Fitting a minibinder to a Paenibacillaceae oxidoreductase

How can a small protein cover oily side chains while accommodating the charged and polar groups among them? That is the problem at this site on an SDR family NAD(P)-dependent oxidoreductase from Paenibacillaceae, whose sequence here may be just one domain. Every structure and effect described is computed, with designs ranked by their predicted interfaces rather than by experiment.

Target: MRKTVLITGVSGGIGKELADRFAKGGHNIVLVARSESKTIELAQEYRKKYGIQATVIAKDVAATGVPEEIYTELKEKGISVDYLVNNAGFGLFGTF

Starting binder, 64 residues: SLSPKDEAKAYIDNLRSQLEATEGPVPAEPLEDFLELLAKKLNDPEVKEKAKKTMDVVSKKAEN

Folding the sequences together gives this model.
């Protein structure tokens, strides 16, 4: 059964490398980053290269109310998240 | 701004904290591959140390 990971902070650098490892491993991915165009390109790459489901949420997860917006959007899309990696802000904001 | 090595150290510390706080099993293979890649690419003693500490946490939480 294919698991879904949500990863914040994925627009480039170390966060992207972590996302690459999950995608290569066949995980479906929810990509959360501020840069919409870069994140859409990354999602398209993962769909083509690995045949996984890749969902884009172009938001600043550190902004007030955004974690709740993300939860609502995923629920509306019927997406269950099995793993959460929060790389924005380097703090704990609780479990999803 | 942080250097790439300093960013990696902070990233790995944060990842280890999230893993320690996570209930239930974690996806070992992608996490181990990632940690090994960072340790090799940066070739820094402290990055390697932090990656090893974090891989130990991953192993304890892996189902296999």
């Amino acid at each position: 059964m294919r698991k879904t990971v949500l990863i914040t902070g994925v627009s480039g650098g170390i966060g992207k490398e972590l996302a690459d490892r999950f995608a290569k491993g066949g995980h479906n991915i929810v990509l959360v980053a501020r840069s919409e165009s870069k994140t859409i390109e990354l999602a398209q790459e993962y769909r083509k290269k690995y045949g996984i489901q890749a969902t884009v949420i172009a938001k600043d997860v550190a902004a007030t109310g955004v974690p709740e917006e993300i939860y609502t959007e995923l629920k509306e899309k019927g997406i269950s998240v099995d793993y959460l990696v929060n790389n924005a802000g380097f703090g704990l904001f609780g479990t999803f | 701004s942080l250097s790439p090595k300093d960013e990696a150290k902070a990233y790995i510390d944060n990842l280890r904290s999230q893993l320690e706080a996570t209930e239930g099993p974690v996806p070992a293979e992608p996490l181990e591959d990632f940690l090994e890649l960072l340790a090799k690419k940066l070739n820094d003693p402290e990055v390697k140390e932090k990656a090893k500490k974090t891989m130990d946490v991953v192993s304890k939480k892996a189902e296999n």

Edits always change the binder. Each is made on the parent, the best design so far, and judged against it.

Q: In the binder's second helix, Asp33 lies against target Arg21 and Leu37 grazes target Glu17. What do p.Asp33Ser and p.Leu37Val do together?

A: The design ranks better and becomes the parent. Ser33 still meets Arg21, Val37 brushes Glu17 and Arg21, and binder Leu38 gains contact with target Ile14. Smaller side chains may let the helix settle more comfortably, though neither edit can be credited alone.

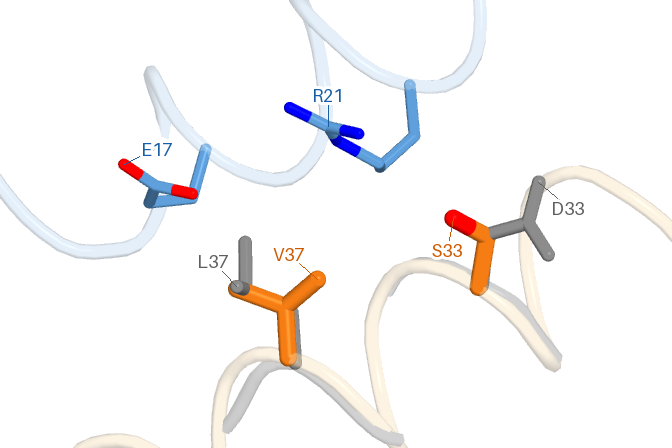
Edits p.Leu37Val and p.Asp33Ser beside target Glu17 and Arg21, with old side chains gray, new ones orange and target residues blue. The close-ups each come from a single predicted structure, whose polar contacts are dashed; the text counts only contacts that most of the models share.

Q: Tyr11, in the binder's first helix, touches target Ile14, Gly15, Leu18 and Asn87 and hydrogen-bonds to Asn87. How does p.Tyr11Trp fare?

A: It is predicted to be very harmful, and no reliable binding arrangement emerges. The larger ring may be hard to fit among the parent's other side chains.

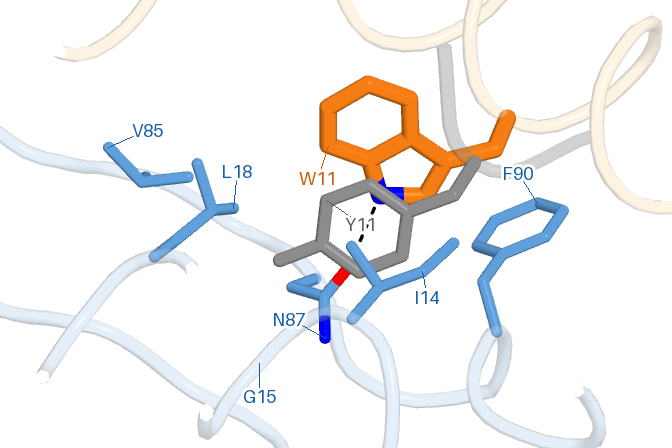
Edit p.Tyr11Trp with target Ile14, Gly15, Leu18 and Asn87.

Q: Binder Pro30, in the second helix, rests on target Arg21, Phe22 and His27. What follows from p.Pro30Met?

A: Binding is predicted to be far weaker, and the binder's placement becomes uncertain. Proline's compact ring and restricted backbone may provide a fit that flexible methionine cannot.

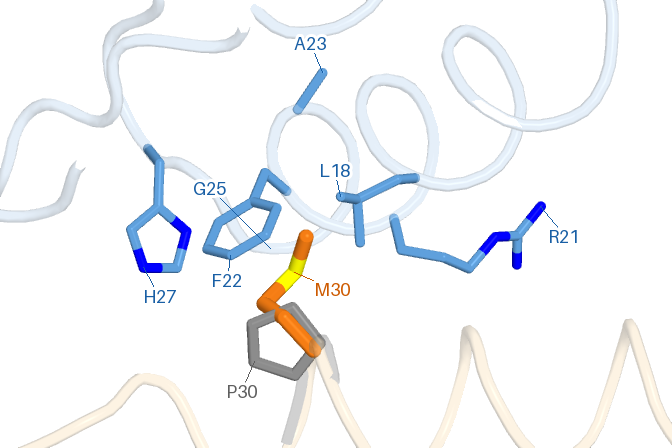
Edit p.Pro30Met, laid onto the parent's pose, near target Arg21, Phe22 and His27.

Q: Glu7, in the binder's first helix, only skims target Ile14. Does the charge reversal p.Glu7Arg matter?

A: It is predicted to be harmless, without a gain, so the parent stays. Arg7 reaches target Gly94 and hydrogen-bonds to the backbone of Thr95. Such peripheral contacts may be worth little in competition with water.

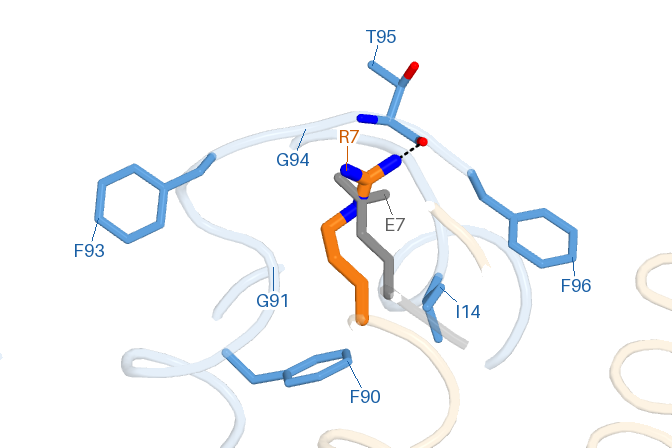
Edit p.Glu7Arg with target Ile14, Gly94 and Thr95.

Q: Lys41, in the binder's second helix, forms a salt bridge with target Glu17, while Tyr11 sits against target Ile14, Gly15, Leu18 and Asn87. What about p.Tyr11Trp with p.Lys41Arg?

A: The pair ranks far worse and yields no trustworthy complex. Tryptophan alone does the same, so this shows only that Arg41 does not rescue it.

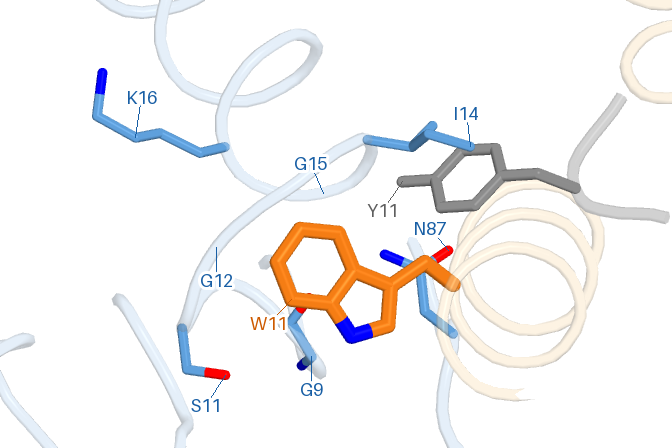
Edit p.Tyr11Trp, laid onto the parent's pose, among target Ile14, Gly15 and Asn87.

Q: Phe34, in the binder's second helix, covers target Ile14, Glu17, Leu18 and Arg21, sharing Ile14 and Leu18 with Tyr11. What happens when p.Tyr11Trp accompanies p.Phe34Leu?

A: The ranking is essentially unchanged, and the parent stays. The binder shifts: Trp11 touches Ile14 and hydrogen-bonds to Asn87, while Leu34 keeps Glu17, Leu18 and Arg21. Binder Ser33 trades packing on Arg21 for a hydrogen bond, but the Lys41 salt bridge and Pro30's contact with target His27 disappear. Leucine offsets tryptophan's penalty, plausibly by making room.

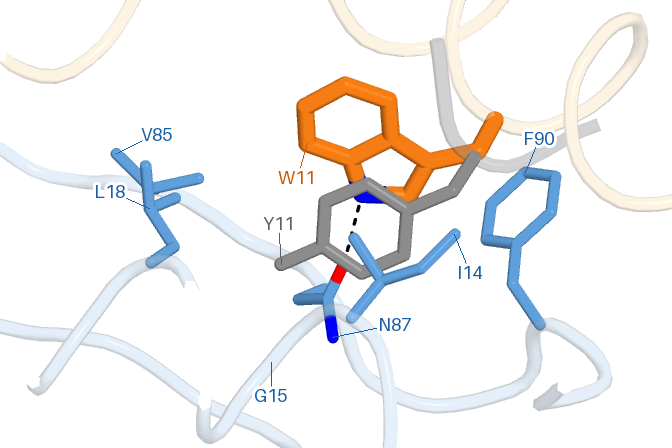
Edit p.Tyr11Trp beside target Ile14, Leu18 and Asn87.

Q: Gln18, in the binder's first helix, touches target Asn86 and Phe93 and hydrogen-bonds to the Asn86 backbone; Glu7 grazes target Ile14. How do p.Glu7Gln and p.Gln18His compare?

A: They are expected to reduce affinity. Gln7 still grazes Ile14, but His18 rests on target Leu92 without the backbone bond. Binder Tyr11 loses target Gly15 and Leu18, and Leu38 loses Ile14. The missing bond is a plausible cause, although the edits are not separated.

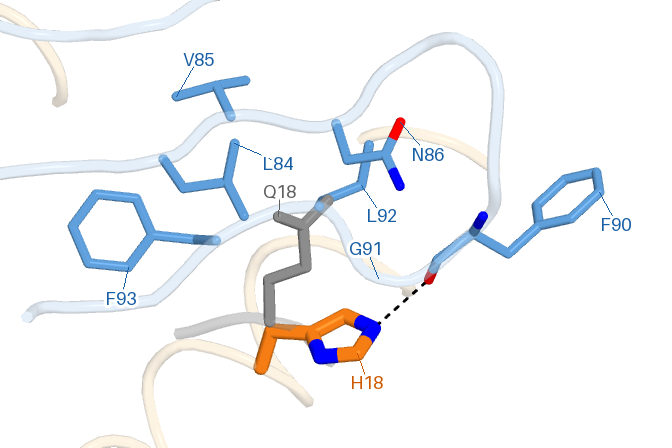
Edit p.Gln18His with target Asn86, Leu92 and Phe93.

Q: With binder Gln18 bonded to the target's Asn86 backbone and Phe34 spread over target Ile14, Glu17, Leu18 and Arg21, what results from p.Gln18Asp plus p.Phe34Ala?

A: This design ranks far worse, with no dependable docking. Aspartate is shorter than glutamine and lacks its hydrogen-bond donor, while alanine removes much nonpolar surface. Either could be responsible.

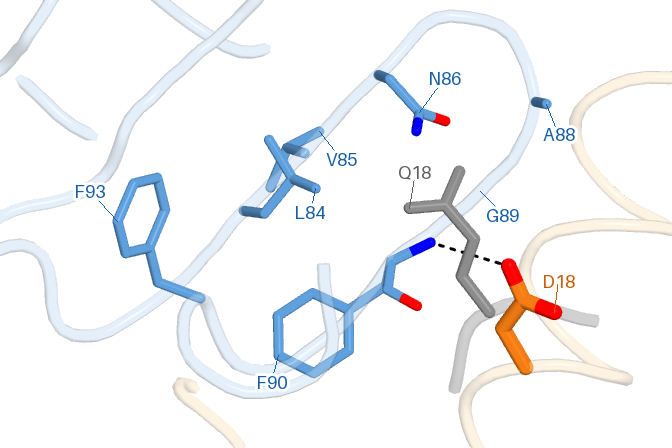
Edit p.Gln18Asp near target Asn86 and Phe93.

Q: Binder Tyr11 both packs against target Ile14, Gly15, Leu18 and Asn87 and hydrogen-bonds to Asn87. What does removing its hydroxyl through p.Tyr11Phe do?

A: The edit is predicted to be harmless but no improvement, and is not kept. Phe11 preserves the packing without the hydrogen bond, suggesting that the ring matters more than the hydroxyl.

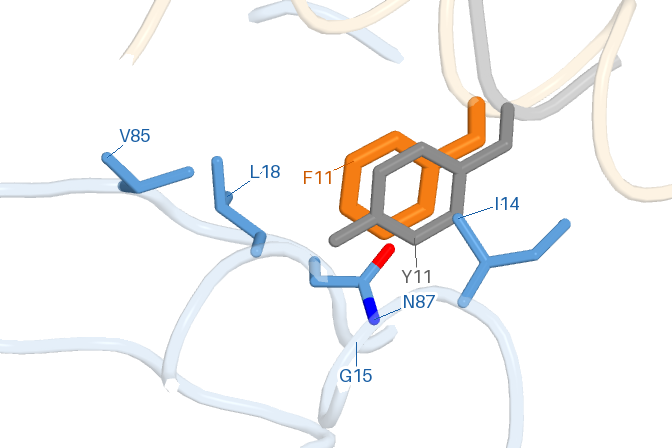
Edit p.Tyr11Phe with target Ile14, Gly15, Leu18 and Asn87.

Q: Binder Glu7 skims target Ile14, and Pro30 meets target Arg21, Phe22 and His27. What is the effect of p.Glu7Tyr with p.Pro30Leu?

A: A large drop in affinity is expected, and the complex cannot be modelled with confidence. The methionine result makes losing Pro30 the likelier cause, though Tyr7 may contribute.

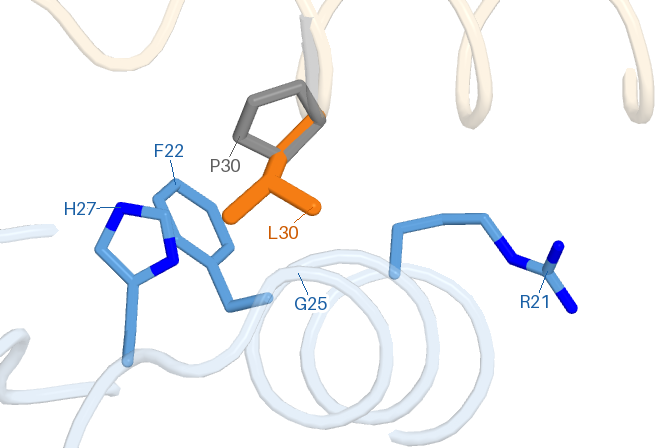
Edit p.Pro30Leu, laid onto the parent's pose, beside target Arg21, Phe22 and His27.

Q: Pro27, in the loop between the binder's helices, lies against target Phe22 and Tyr83. How does p.Pro27Leu rank?

A: It ranks far worse, leaving the binding arrangement in doubt. Proline probably both shapes the loop and sits neatly against aromatic rings, so nonpolar character alone would not replace it.

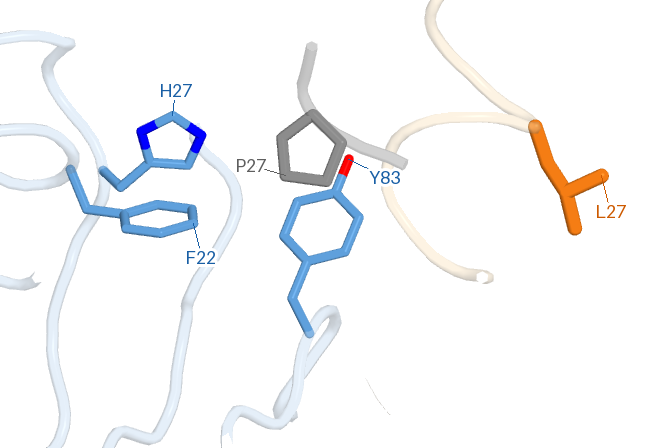
Edit p.Pro27Leu, laid onto the parent's pose, with target Phe22, His27 and Tyr83.

Q: Binder Phe34 contacts target Ile14, Glu17, Leu18 and Arg21, and Lys41 pairs with Glu17. What comes of p.Phe34Leu with p.Lys41Arg?

A: The design is predicted to bind more tightly and becomes the parent. Leu34 keeps the same partners, and Arg41 keeps the salt bridge. Binder Leu31 gains target Leu18, Ser33 hydrogen-bonds to Arg21, and Tyr11 exchanges target Gly15 and Leu18 for Phe90. The helix may seat better, but the credit belongs to the pair.

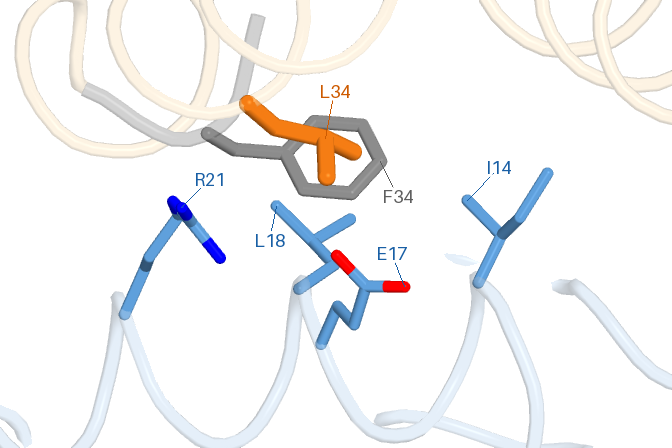
Edit p.Phe34Leu against target Ile14, Glu17, Leu18 and Arg21.

Q: Binder Glu7 lightly touches target Ile14, and Pro27 rests on target Phe22 and Tyr83. Where do p.Glu7Met and p.Pro27Ala lead?

A: Together they are predicted to be very harmful, with no credible placement. Both a smaller and a larger replacement for Pro27 now accompany steep losses, hinting that proline's shape matters, though Met7 is untested alone.

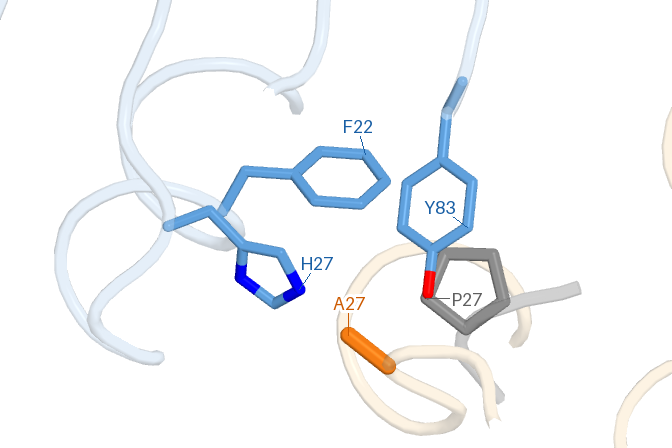
Edit p.Pro27Ala near target Phe22, His27 and Tyr83.

Q: Binder Tyr11 now touches target Ile14, Asn87 and Phe90, still hydrogen-bonding to Asn87. What does p.Tyr11Ser do?

A: Weaker binding is predicted. Ser11 reaches only Ile14, binder Leu31 loses target Leu18, Leu34 loses Ile14, and binder Arg41 comes close to the like-charged target Arg21. A hydroxyl without the ring apparently leaves this spot underfilled.

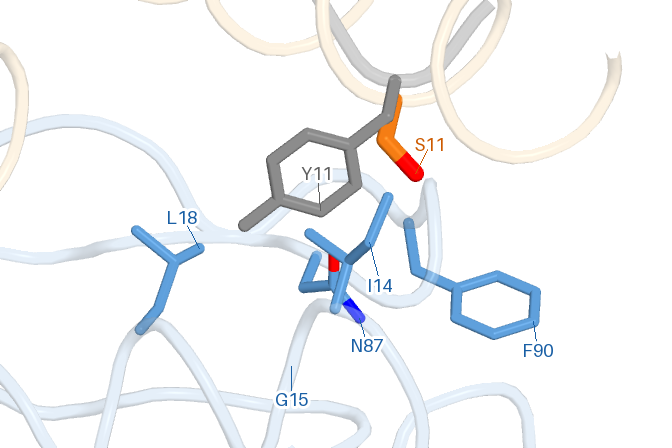
Edit p.Tyr11Ser with target Ile14, Asn87 and Phe90.

Q: Asn14, in the binder's first helix, leans on target Phe90, and Arg41 pairs with target Glu17. How do p.Asn14Ser and p.Arg41Tyr fare?

A: The design ranks far worse, and its position on the target is unresolved. Tyrosine cannot form the salt bridge and serine offers Phe90 less surface; either loss could matter.

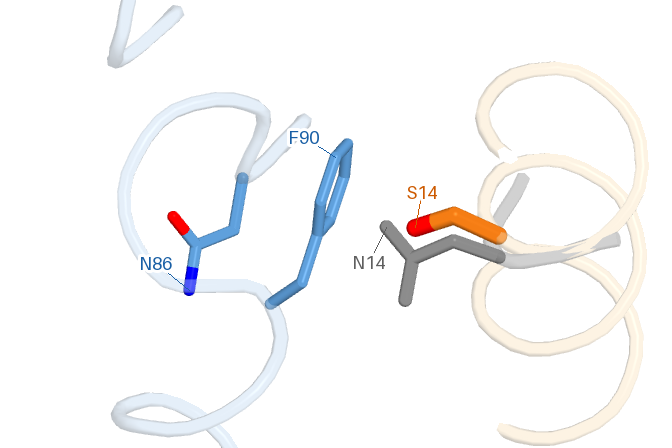
Edit p.Asn14Ser, laid onto the parent's pose, near target Asn86 and Phe90.

Q: Ala8, in the binder's first helix, grazes target Ile14, while Val37 now lies against target Arg21. What about p.Ala8Tyr with p.Val37Gln?

A: Affinity is expected to fall. Tyr8 packs against Ile14 and hydrogen-bonds to target Glu17, and Gln37 retains Arg21. However, binder Leu34 and Leu38 lose Ile14, and Tyr11 loses target Phe90. The new contacts may come at the cost of more useful ones.

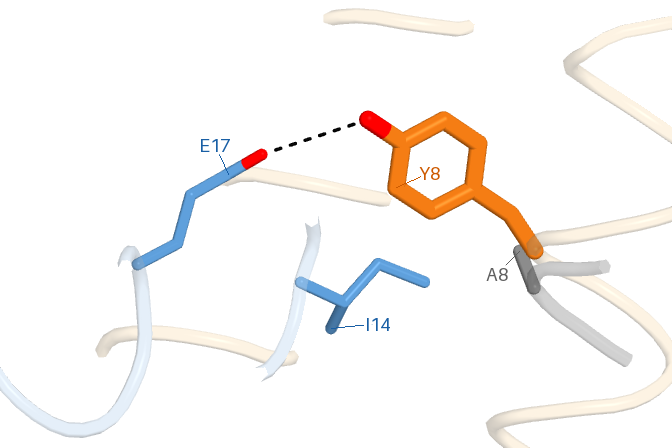
Edit p.Ala8Tyr beside target Ile14 and Glu17.

Q: In the binder's second helix, Leu38 touches target Ile14 and Arg41 bridges to target Glu17. What follows from p.Leu38Ile with p.Arg41Tyr?

A: Much weaker binding is predicted, without a convincing complex. Both designs containing Tyr41 fall sharply, which points toward the lost charge, although isoleucine's different branching could also disturb the helix.

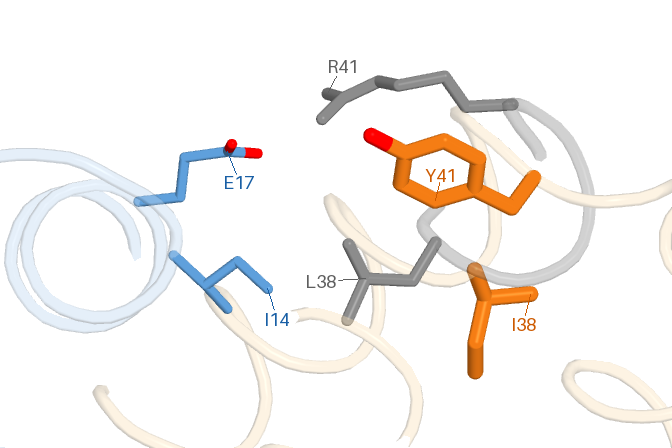
Edits p.Arg41Tyr and p.Leu38Ile, laid onto the parent's pose, with target Ile14 and Glu17.

Q: Val26, in the binder's loop, just reaches target Tyr83. What is the effect of p.Val26Met?

A: It is expected to enhance affinity, and this design becomes the parent. Met26 packs against Tyr83, and binder Pro27 gains contact with target His27. The longer, flexible side chain probably covers aromatic surface that valine cannot reach.

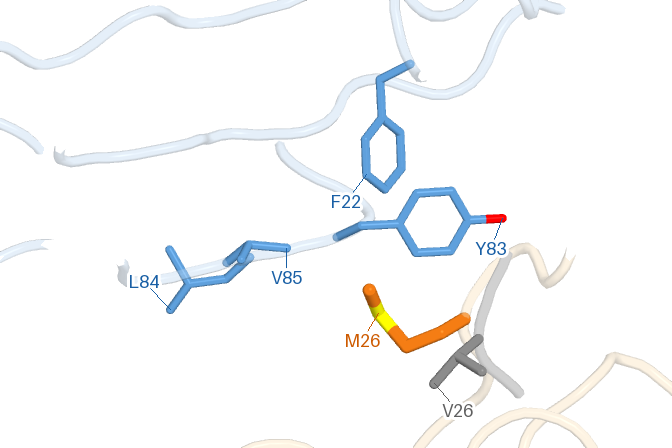
Edit p.Val26Met with target Phe22 and Tyr83.

Q: Binder Glu7 brushes target Ile14, and Leu34 covers target Ile14, Glu17, Leu18 and Arg21. How do p.Glu7Arg and p.Leu34Phe rank?

A: They rank far worse, so the parent stands. Both positions keep their partners. Binder Tyr11 gains target Gly15 and Asn14 bonds to the target's Asn86 backbone, while Leu31 loses Leu18 and Ser33 loses its bond to Arg21. Arg7's earlier neutrality casts suspicion on Phe34, but that was in another parent, and these contacts do not explain so large a drop.

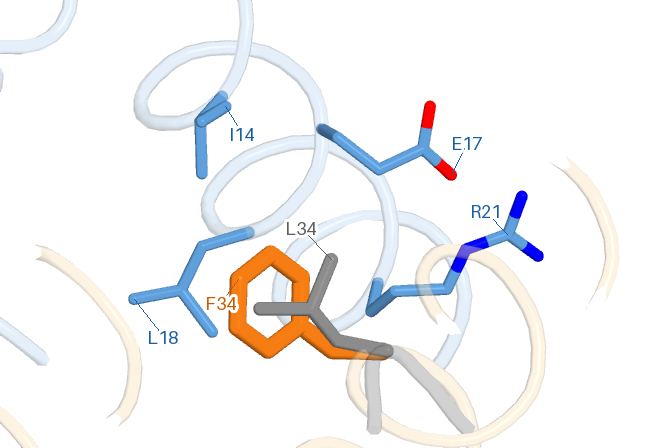
Edit p.Leu34Phe against target Ile14, Glu17, Leu18 and Arg21.

The best design carries p.Val26Met, p.Asp33Ser, p.Phe34Leu, p.Leu37Val and p.Lys41Arg. It ranks far better than the start, with a confidently predicted interface.

Final binder: SLSPKDEAKAYIDNLRSQLEATEGPMPAEPLESLLEVLAKRLNDPEVKEKAKKTMDVVSKKAEN

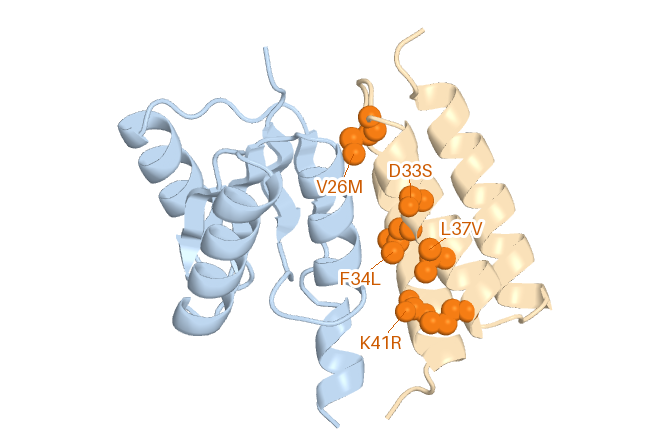
The whole final complex, with the target pale blue, the binder pale orange and side chains that differ from the start as orange spheres.

What does this target want? The predictions favor fitted nonpolar cover for its Ile14 and Leu18: a tyrosine or phenylalanine ring at binder position 11, with leucines at 31, 34 and 38. Around target Phe22, His27 and Tyr83, they favor prolines at binder positions 27 and 30 and the reach of methionine at 26.

On the polar side, the favored binder has a positive residue at 41 for target Glu17, Gln18 for the target's Asn86 backbone, and small Ser33 and Val37 near target Arg21, though these preferences rest on paired edits. The predictions discourage replacing either proline, shrinking position 11 to serine, combining Trp11 with Phe34, or adding contacts that displace the packing on target Ile14.